# Fitting a nanobody to a *Planktotalea frisia* response regulator

This site poses two chemical problems at once. Its nonpolar side chains offer burial but little directional guidance, while its exposed backbone needs hydrogen-bond partners wherever a binder displaces water. The target is a response regulator transcription factor from *Planktotalea frisia*, possibly just one domain of it, and the binder is a 119-residue nanobody.

Target sequence: MSELVGPLQTAKTDQDVFAFAKPELSARETEVLSLLATGMQTGRIAEKTGLAEITVSKHFRTARQKLRAATREQALIIAMQHGLLKF

Starting nanobody: EVQLVESGGGVVQPGGSLRLSCAASGSVGSIQLMAWYRQAPGKQRELVALITRKGTTESADSVKGRFTISRVNAKDTVYLQMNSLRPEDTALYYCYMLSIRGNNLNMYWGQGTLVTVSS

Predicted complex (target, then binder):
């Protein structure tokens, strides 16, 4: 009955080796995304965090990659949906 | 064609109070966060206070205990009660709303309402 059971994780995926885990952002990634959500521009975020602007942009990029987001706006939506932002 | 309209600014003496309000014209979608910013002449725009969809608030240290942000859940309206005003609170105050509509994020800004605190 291999076709009814299918691949290794068919009916047993509830136990689930392949479940989507909640994405985990670093503290800096969380901080810069949360500030972006408040409407703050990158230059002000850099000033507030004490980071260079290029470093802030790097954190946006790595956060976006972790969230599988094509844009910063998508990253914000996904982060808010998962409750990842801190205010 | 959503517009944020601020009101309640004016001229007030030190120690006085003002209440700012901001309402959205049209449908803004699912509001996630509302905030007030201010920009004094020659300075960068700074966050004054925010309120989240769940009602959590945060305020800049410079206004804690003096300013209170609030909203009416059934309306797309946010308020800023400003008490014990000081000359350094003089600024153009901007309303900000972050919303989600479908798969789109929208960041709305108002045109600002001027607050002048002077003797």
């Amino acid at each position: 009955m291999s076709e009814l059971v299918g691949p290794l994780q068919t009916a047993k995926t509830d136990q689930d080796v392949f479940a989507f885990a909640k994405p985990e952002l670093s503290a800096r990634e969380t901080e810069v995304l949360s500030l972006l959500a408040t409407g703050m521009q990158t230059g002000r975020i850099a000033e507030k965090t004490g980071l260079a602007e290029i470093t802030v942009s790097k954190h946006f990029r790595t956060a976006r990659q972790k969230l599988r987001a094509a844009t910063r706006e998508q990253a914000l939506i996904i982060a808010m949906q998962h409750g990842l932002l801190k205010f | 064609e959503v517009q944020l309209v601020e009101s309640g600014g004016g001229v007030v003496q030190p120690g006085g109070s003002l209440r700012l309000s901001c309402a959205a014209s049209g449908s803004v979608g699912s509001i996630q966060l509302m905030a007030w910013y201010r920009q004094a002449p020659g300075k960068q725009r700074e966050l004054v206070a925010l309120i989240t969809r769940k009602g959590t608030t945060e305020s800049a240290d410079s206004v804690k205990g003096r300013f209170t942000i609030s909203r009416v859940n059934a309306k797309d309206t946010v308020y800023l009660q400003m008490n014990s005003l000081r000359p350094e609170d003089t600024a153009l105050y901007y309303c900000y709303m972050l919303s989600i509509r479908g798969n789109n994020l929208n960041m709305y800004w108002g045109q600002g309402t001027l607050v002048t605190v002077s003797s």

Numbering runs sequentially along each chain, without an antibody scheme. All structures and outcomes here are computed predictions, and none is a lab measurement.

In the starting model, the binder's CDR3 loop lies against target E73, L76, I77 and M80, and also meets the stretch from A37 to G39. Binder Y37 and Y96 supply the hydrogen bonds, while side chains from CDR1 and CDR2 gather around F87, the target's last residue. Each variant is built on the best design so far and compared with it.

## L to K at position 50, Y to F at position 96

Binder L50 rests on target F87. Binder Y96 covers target A37, T38 and G39, hydrogen-bonding to the backbone of A37 and G39. Introducing both changes is predicted to lower binding sharply, and no reliable binding mode remains. A charge beside the F87 ring or the missing tyrosine hydroxyl could each be responsible.

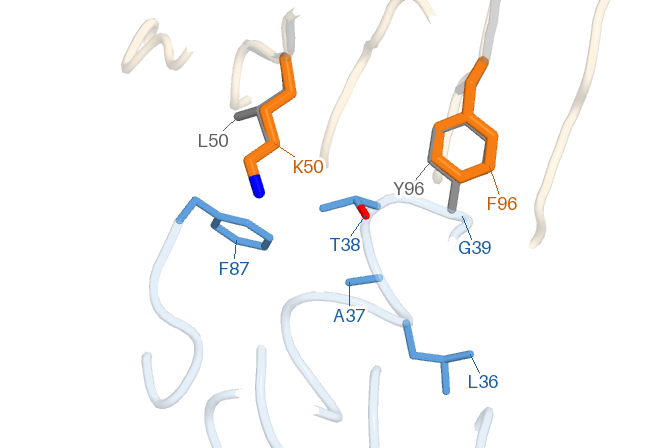
Y to F at position 96 and L to K at position 50, overlaid on the earlier pose near target A37, G39 and F87, with old side chains gray, new ones orange and target residues blue. In every panel, a dashed line is a polar contact in that particular model; some don't hold up in repeat predictions, and the text doesn't count them.

## L to Q at position 98

Binder L98 bridges target A37 and M80. Glutamine here greatly weakens predicted binding, leaving the nanobody's placement uncertain. The likely problem is an amide that would give up water to sit between two nonpolar side chains.

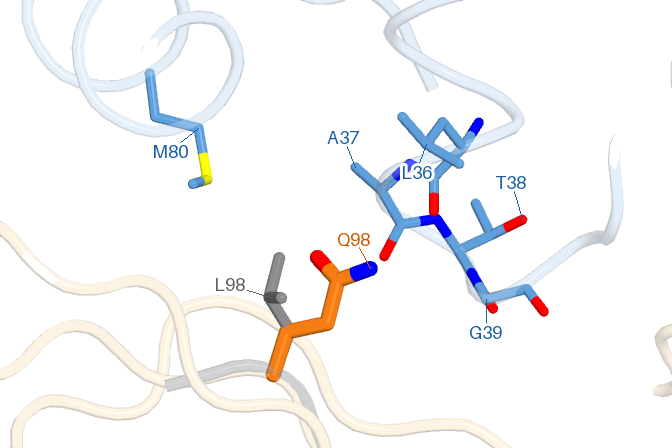
L to Q at position 98, overlaid on the earlier pose near target A37 and M80.

## L to I at position 98

The same leucine, against target A37 and M80, now becomes its isomer. Introducing isoleucine into the binder lowers its predicted affinity steeply, with no dependable pose. Size and hydrophobicity hardly differ, so shape probably matters: isoleucine branches closer to the backbone.

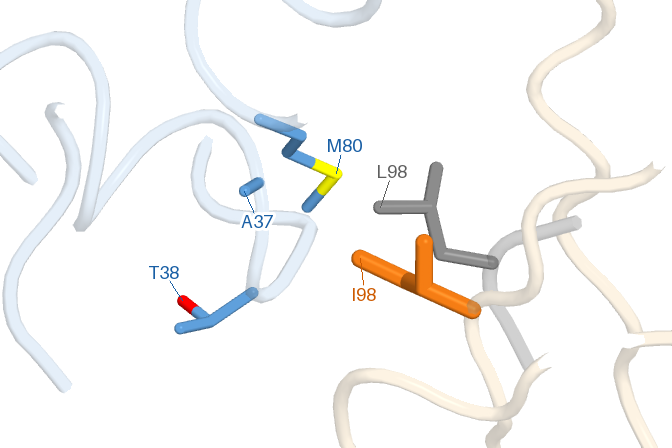
L to I at position 98, beside target A37, T38 and M80.

## K to Q at position 54

Binder K54, in CDR2, has no consistent contact with the target. The summary for this change: a predicted improvement, and it is carried forward. Q54 makes no steady contact either. A positive charge is gone, but the contacts don't explain the gain.

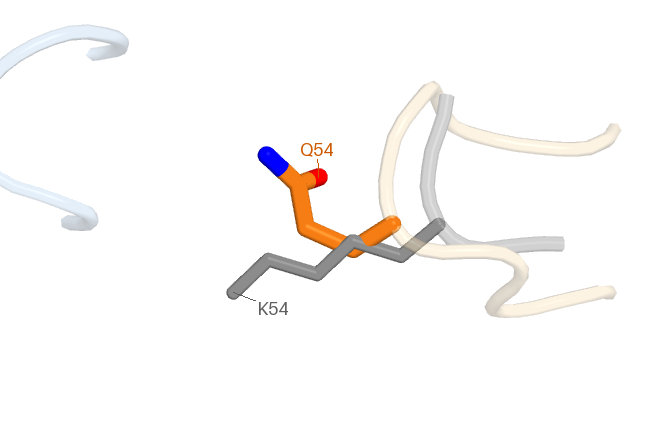
K to Q at position 54, with no target residue near enough to draw.

## Q to I at position 32

Binder Q32, in CDR1, leans on target M80. Introducing isoleucine is expected to reduce binding severely, and the model cannot settle on a complex. A nonpolar side chain usually suits methionine, but this one may lack glutamine's reach and flexibility.

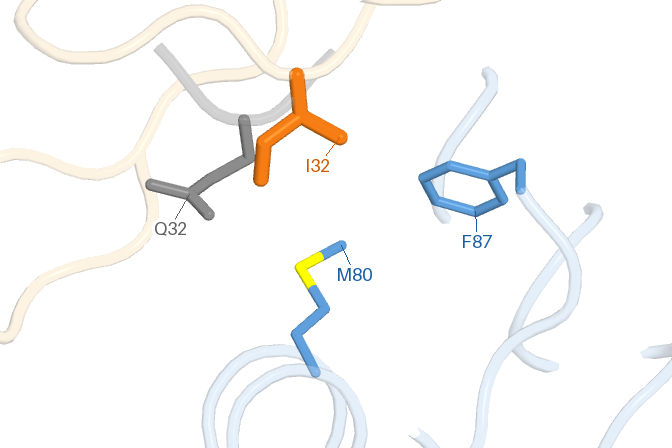
Q to I at position 32, near target M80 and F87.

## T to A at position 52

Binder T52 sits against target F87. Alanine at this CDR2 position weakens predicted binding. A52 only grazes the ring, and binder L50 loses its own contact with F87, suggesting that threonine helps hold the ring where its neighbours can reach it.

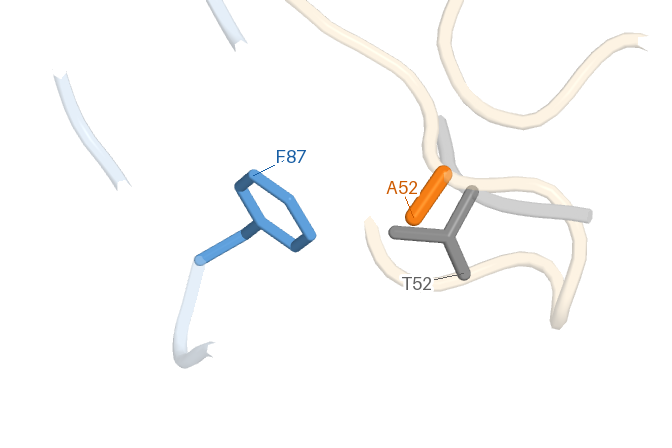
T to A at position 52, beside target F87.

## L to I at position 50, Y to L at position 96, L to M at position 105

Binder L50 touches target F87, Y96 bonds to the target backbone, and L105 lies on target E73, L76 and I77. Introducing all three changes keeps predicted affinity about level, and they are not carried forward.

The nanobody docks differently, though. Its I50 now meets target M80 and Q81, L96 meets target M80, and M105 keeps the leucine's partners. Nonpolar contacts in this arrangement may offset the lost tyrosine bonds.

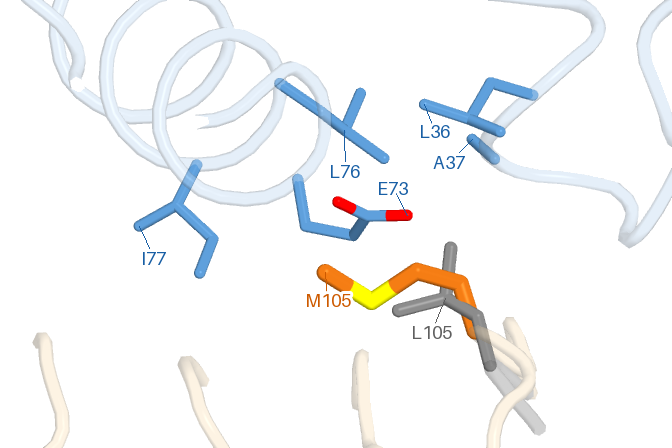
L to M at position 105 near target E73, L76 and I77, with the old binder overlaid on the variant's pose.

## Y to K at position 96, N to A at position 103

Binder Y96 spans target A37 to G39, whereas N103 only brushes target I77. The summary for this pair: a large predicted setback, with no trustworthy docking. Losing the tyrosine's ring and hydroxyl seems the likelier cause, although neither change is isolated.

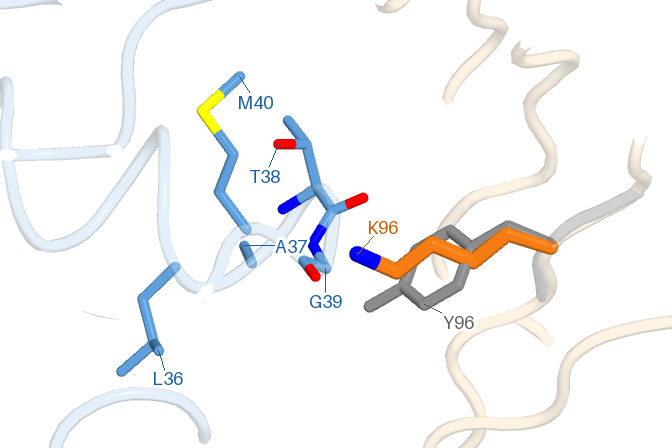
Y to K at position 96, overlaid on the earlier pose near target A37, T38 and G39.

## L to W at positions 33 and 98

Binder L33 contacts target F87, and binder L98 contacts target A37 and M80. Introducing two tryptophans is predicted to cut binding heavily. No well-defined complex emerges, plausibly because one or both indoles overfill spaces that fit leucine.

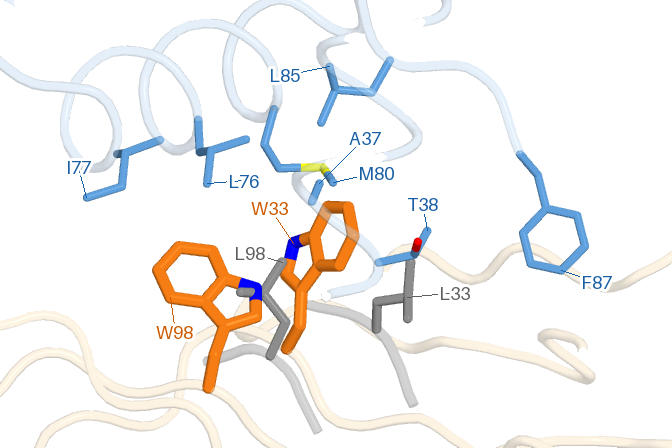
L to W at positions 33 and 98, near target A37, M80 and F87.

## L to F at position 105

Binder L105 nestles against E73, L76 and I77 on a target helix. Phenylalanine here markedly weakens modelled binding, and the pose becomes unreliable. A rigid, flat ring may not follow this surface as leucine does, or as methionine does in the earlier triple variant.

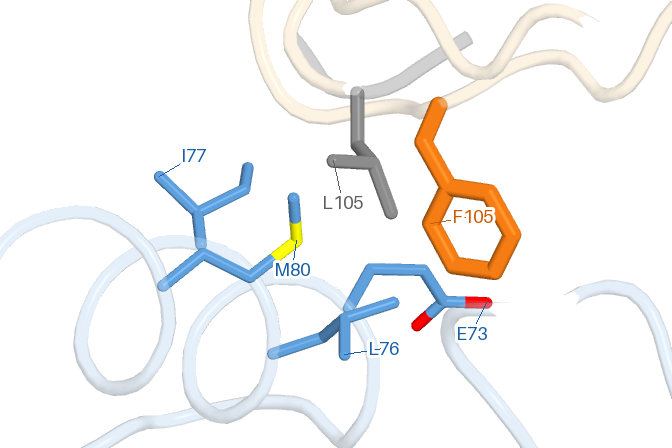
L to F at position 105, beside target E73, L76 and I77.

## Y to L at position 96

Binder Y96, hydrogen-bonded to target A37 and G39, now changes alone. Introducing leucine into the binder lowers its predicted affinity drastically. The nanobody takes a different pose, with L96 on target M80. Leucine cannot replace the hydroxyl's bonds, so the triple variant apparently owes its tolerance to I50, M105 or both.

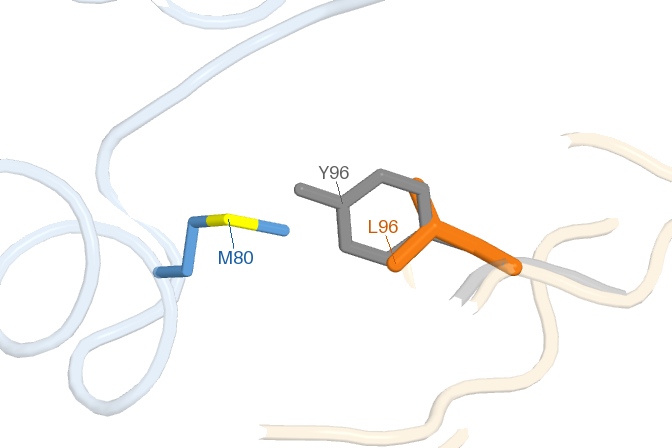
Y to L at position 96 near target M80, with the old binder overlaid on the variant's pose.

## L to Y at position 33

Binder L33 flanks target F87. The summary for tyrosine here: a major predicted setback, with no clear placement of the nanobody. Pairing two aromatic rings takes room, and this position probably has too little for the ring and its hydroxyl.

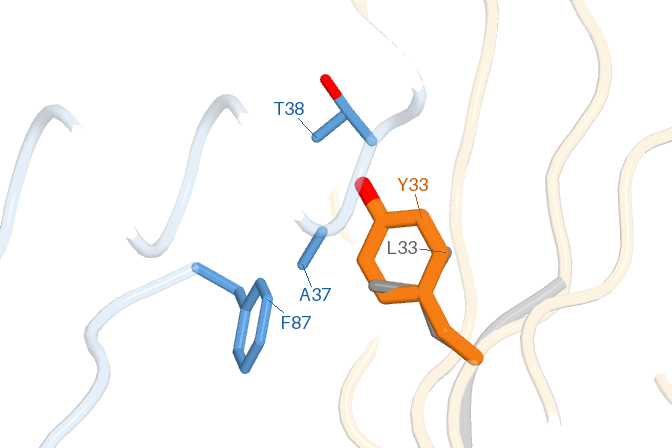
L to Y at position 33, near target A37, T38 and F87.

## T to R at position 52, L to I at position 98

Binder T52 meets target F87, and binder L98 meets target A37 and M80. Introducing this pair is predicted to lower binding.

The pose shifts, leaving R52 skimming target L85 and F87, and I98 on target M80 and F87. Binder Y96 gains contact with F87, and binder M107 with target A37 and T38. However, binder Y37 loses its hydrogen bonds to target T38, and binder E58 comes off F87. The new packing seemingly fails to repay those losses.

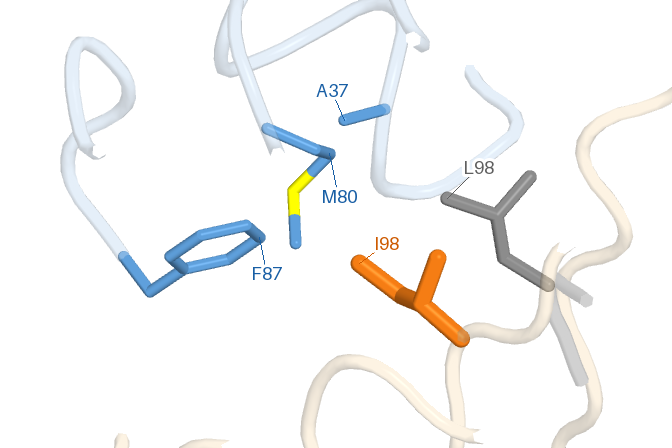
L to I at position 98, beside target A37, M80 and F87.

## R to K at position 53, N to I at position 104

Binder R53 has no stable target contact, and N104 lightly touches target I77. These two changes strengthen predicted binding and join Q54 in the best design so far.

K53 still has no steady partner, and I104 still only brushes I77. Isoleucine may suit that nonpolar neighbour, but the contacts reveal neither a cause nor which change matters.

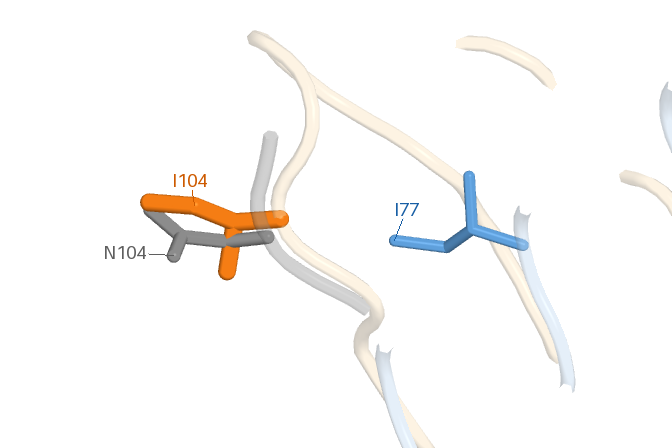
N to I at position 104, near target I77.

## T to A at position 52, N to M at position 103

Binder T52 presses on target F87, while N103 grazes target Q74 and I77. Introducing both changes into the binder lowers its expected affinity. A52 scarcely reaches F87, and M103 makes only glancing contact with target I77 and Q81. Alanine is the main suspect, given its earlier result alone.

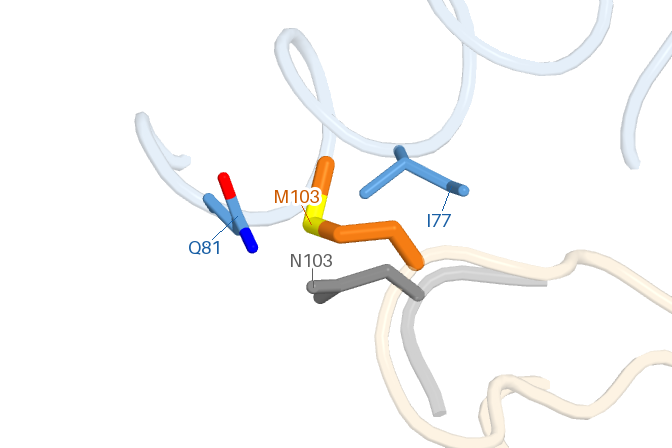
N to M at position 103, near target I77 and Q81.

## Q to S at position 32, L to R at position 50, I to M at position 104

Binder Q32 and L50 rest on target M80 and F87 respectively, and I104 skims target I77. The summary for this trio: a severe predicted setback, without a credible pose. As in the lysine variant, position 50 would bring a charge to F87, but both cases involve other changes. Serine may also be too short to reach M80.

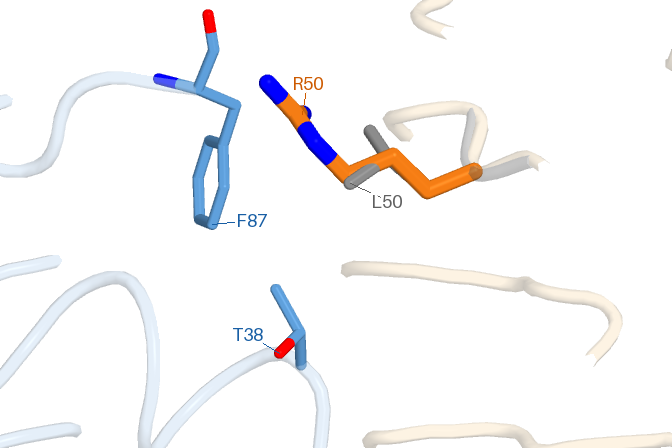
L to R at position 50, overlaid on the earlier pose near target T38 and F87.

## E to K at position 58, N to M at position 103, N to G at position 106

Binder E58 lies against target F87, N103 brushes target Q74 and I77, and N106 has no lasting target contact. Introducing these changes is predicted to raise binding, and all three are kept.

K58 only grazes F87, M103 retains the same light contacts, and G106 has no steady partner. Binder Y96 even loses its bond to the backbone of target G39, so the contacts don't account for the gain. Altered charge or a more accommodating CDR3 backbone might, but no single change can take the credit.

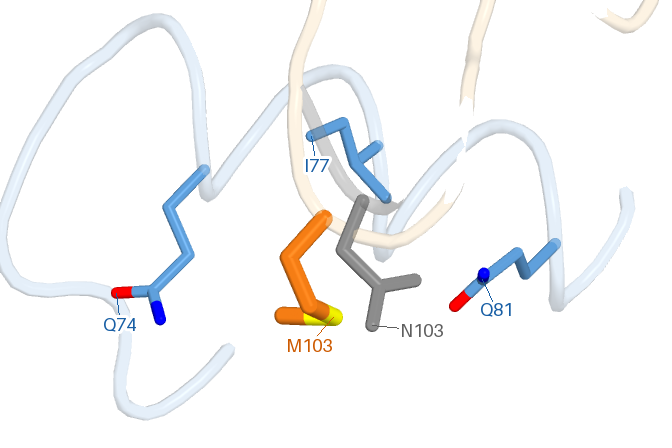
N to M at position 103, near target Q74, I77 and Q81.

## Q to G at position 32, I to W at position 100, M to A at position 107

Binder Q32 touches target M80, I100 covers target I77 and M80, and M107 skims target L36, G39 and L76. Together, these changes greatly weaken computed binding.

The nanobody docks another way, with W100 lying against target E73 and hydrogen-bonding to it. G32 just reaches target I77, and A107 grazes target A37 to G39. The new bond probably cannot make up for the original nonpolar fit.

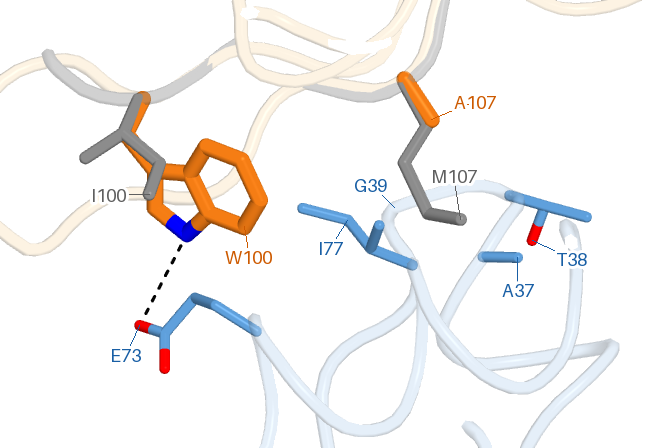
I to W at position 100 and M to A at position 107 near target A37, E73 and I77, with the old binder overlaid on the variant's pose.

## L to G at position 33

Binder L33 contacts both target T38 and F87 in the best design so far. Introducing glycine into the binder lowers its predicted affinity sharply, leaving no convincing complex. Removing the side chain likely opens a gap and may loosen CDR1. Since tyrosine also fares badly, this position appears to need an intermediate size.

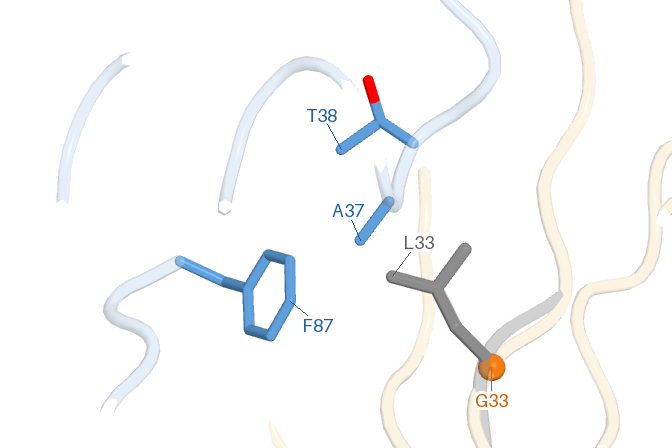
L to G at position 33, overlaid on the earlier pose near target T38 and F87.

## The best design and what this target wants

The overall best design combines R to K at position 53, K to Q at position 54, E to K at position 58, N to M at position 103, N to I at position 104 and N to G at position 106. It is predicted to bind far better than the start, through a confidently modelled interface.

Final nanobody: EVQLVESGGGVVQPGGSLRLSCAASGSVGSIQLMAWYRQAPGKQRELVALITKQGTTKSADSVKGRFTISRVNAKDTVYLQMNSLRPEDTALYYCYMLSIRGMILGMYWGQGTLVTVSS

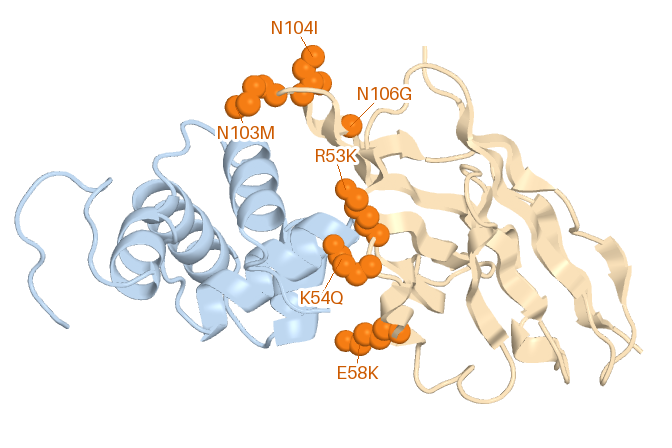
The whole final complex, with the target pale blue, the binder pale orange and side chains that differ from the start as orange spheres.

The predictions favor a closely fitted aliphatic core: binder L98 on target A37 and M80, binder I100 on target I77 and M80, and binder L105 on target E73, L76 and I77. Binder Q32 borders this core at target M80 and is preferred over isoleucine. Around target F87, they favor keeping binder L33, L50 and T52. The evidence for positions 50 and 100 is less direct, since neither changes alone.

For the polar part of the site, the favored design uses tyrosines, which can pack and hydrogen-bond at once. Binder Y37 bonds to target T38, and binder Y96 to the backbone of target A37. From the framework, binder Q44 also bonds to target R44 and binder W109 rests on target G39, though no variant changes a framework position.

The predictions argue against aromatic bulk at positions 33 and 105, polarity or altered branching at 98, and trimming 33 or 52. Replacing Y96 is risky, and positive charge at 50 is suspect. They favor preserving the core and varying the loosely engaged CDR2 and CDR3 positions around it, where the predicted gains arise even though direct contacts don't explain them.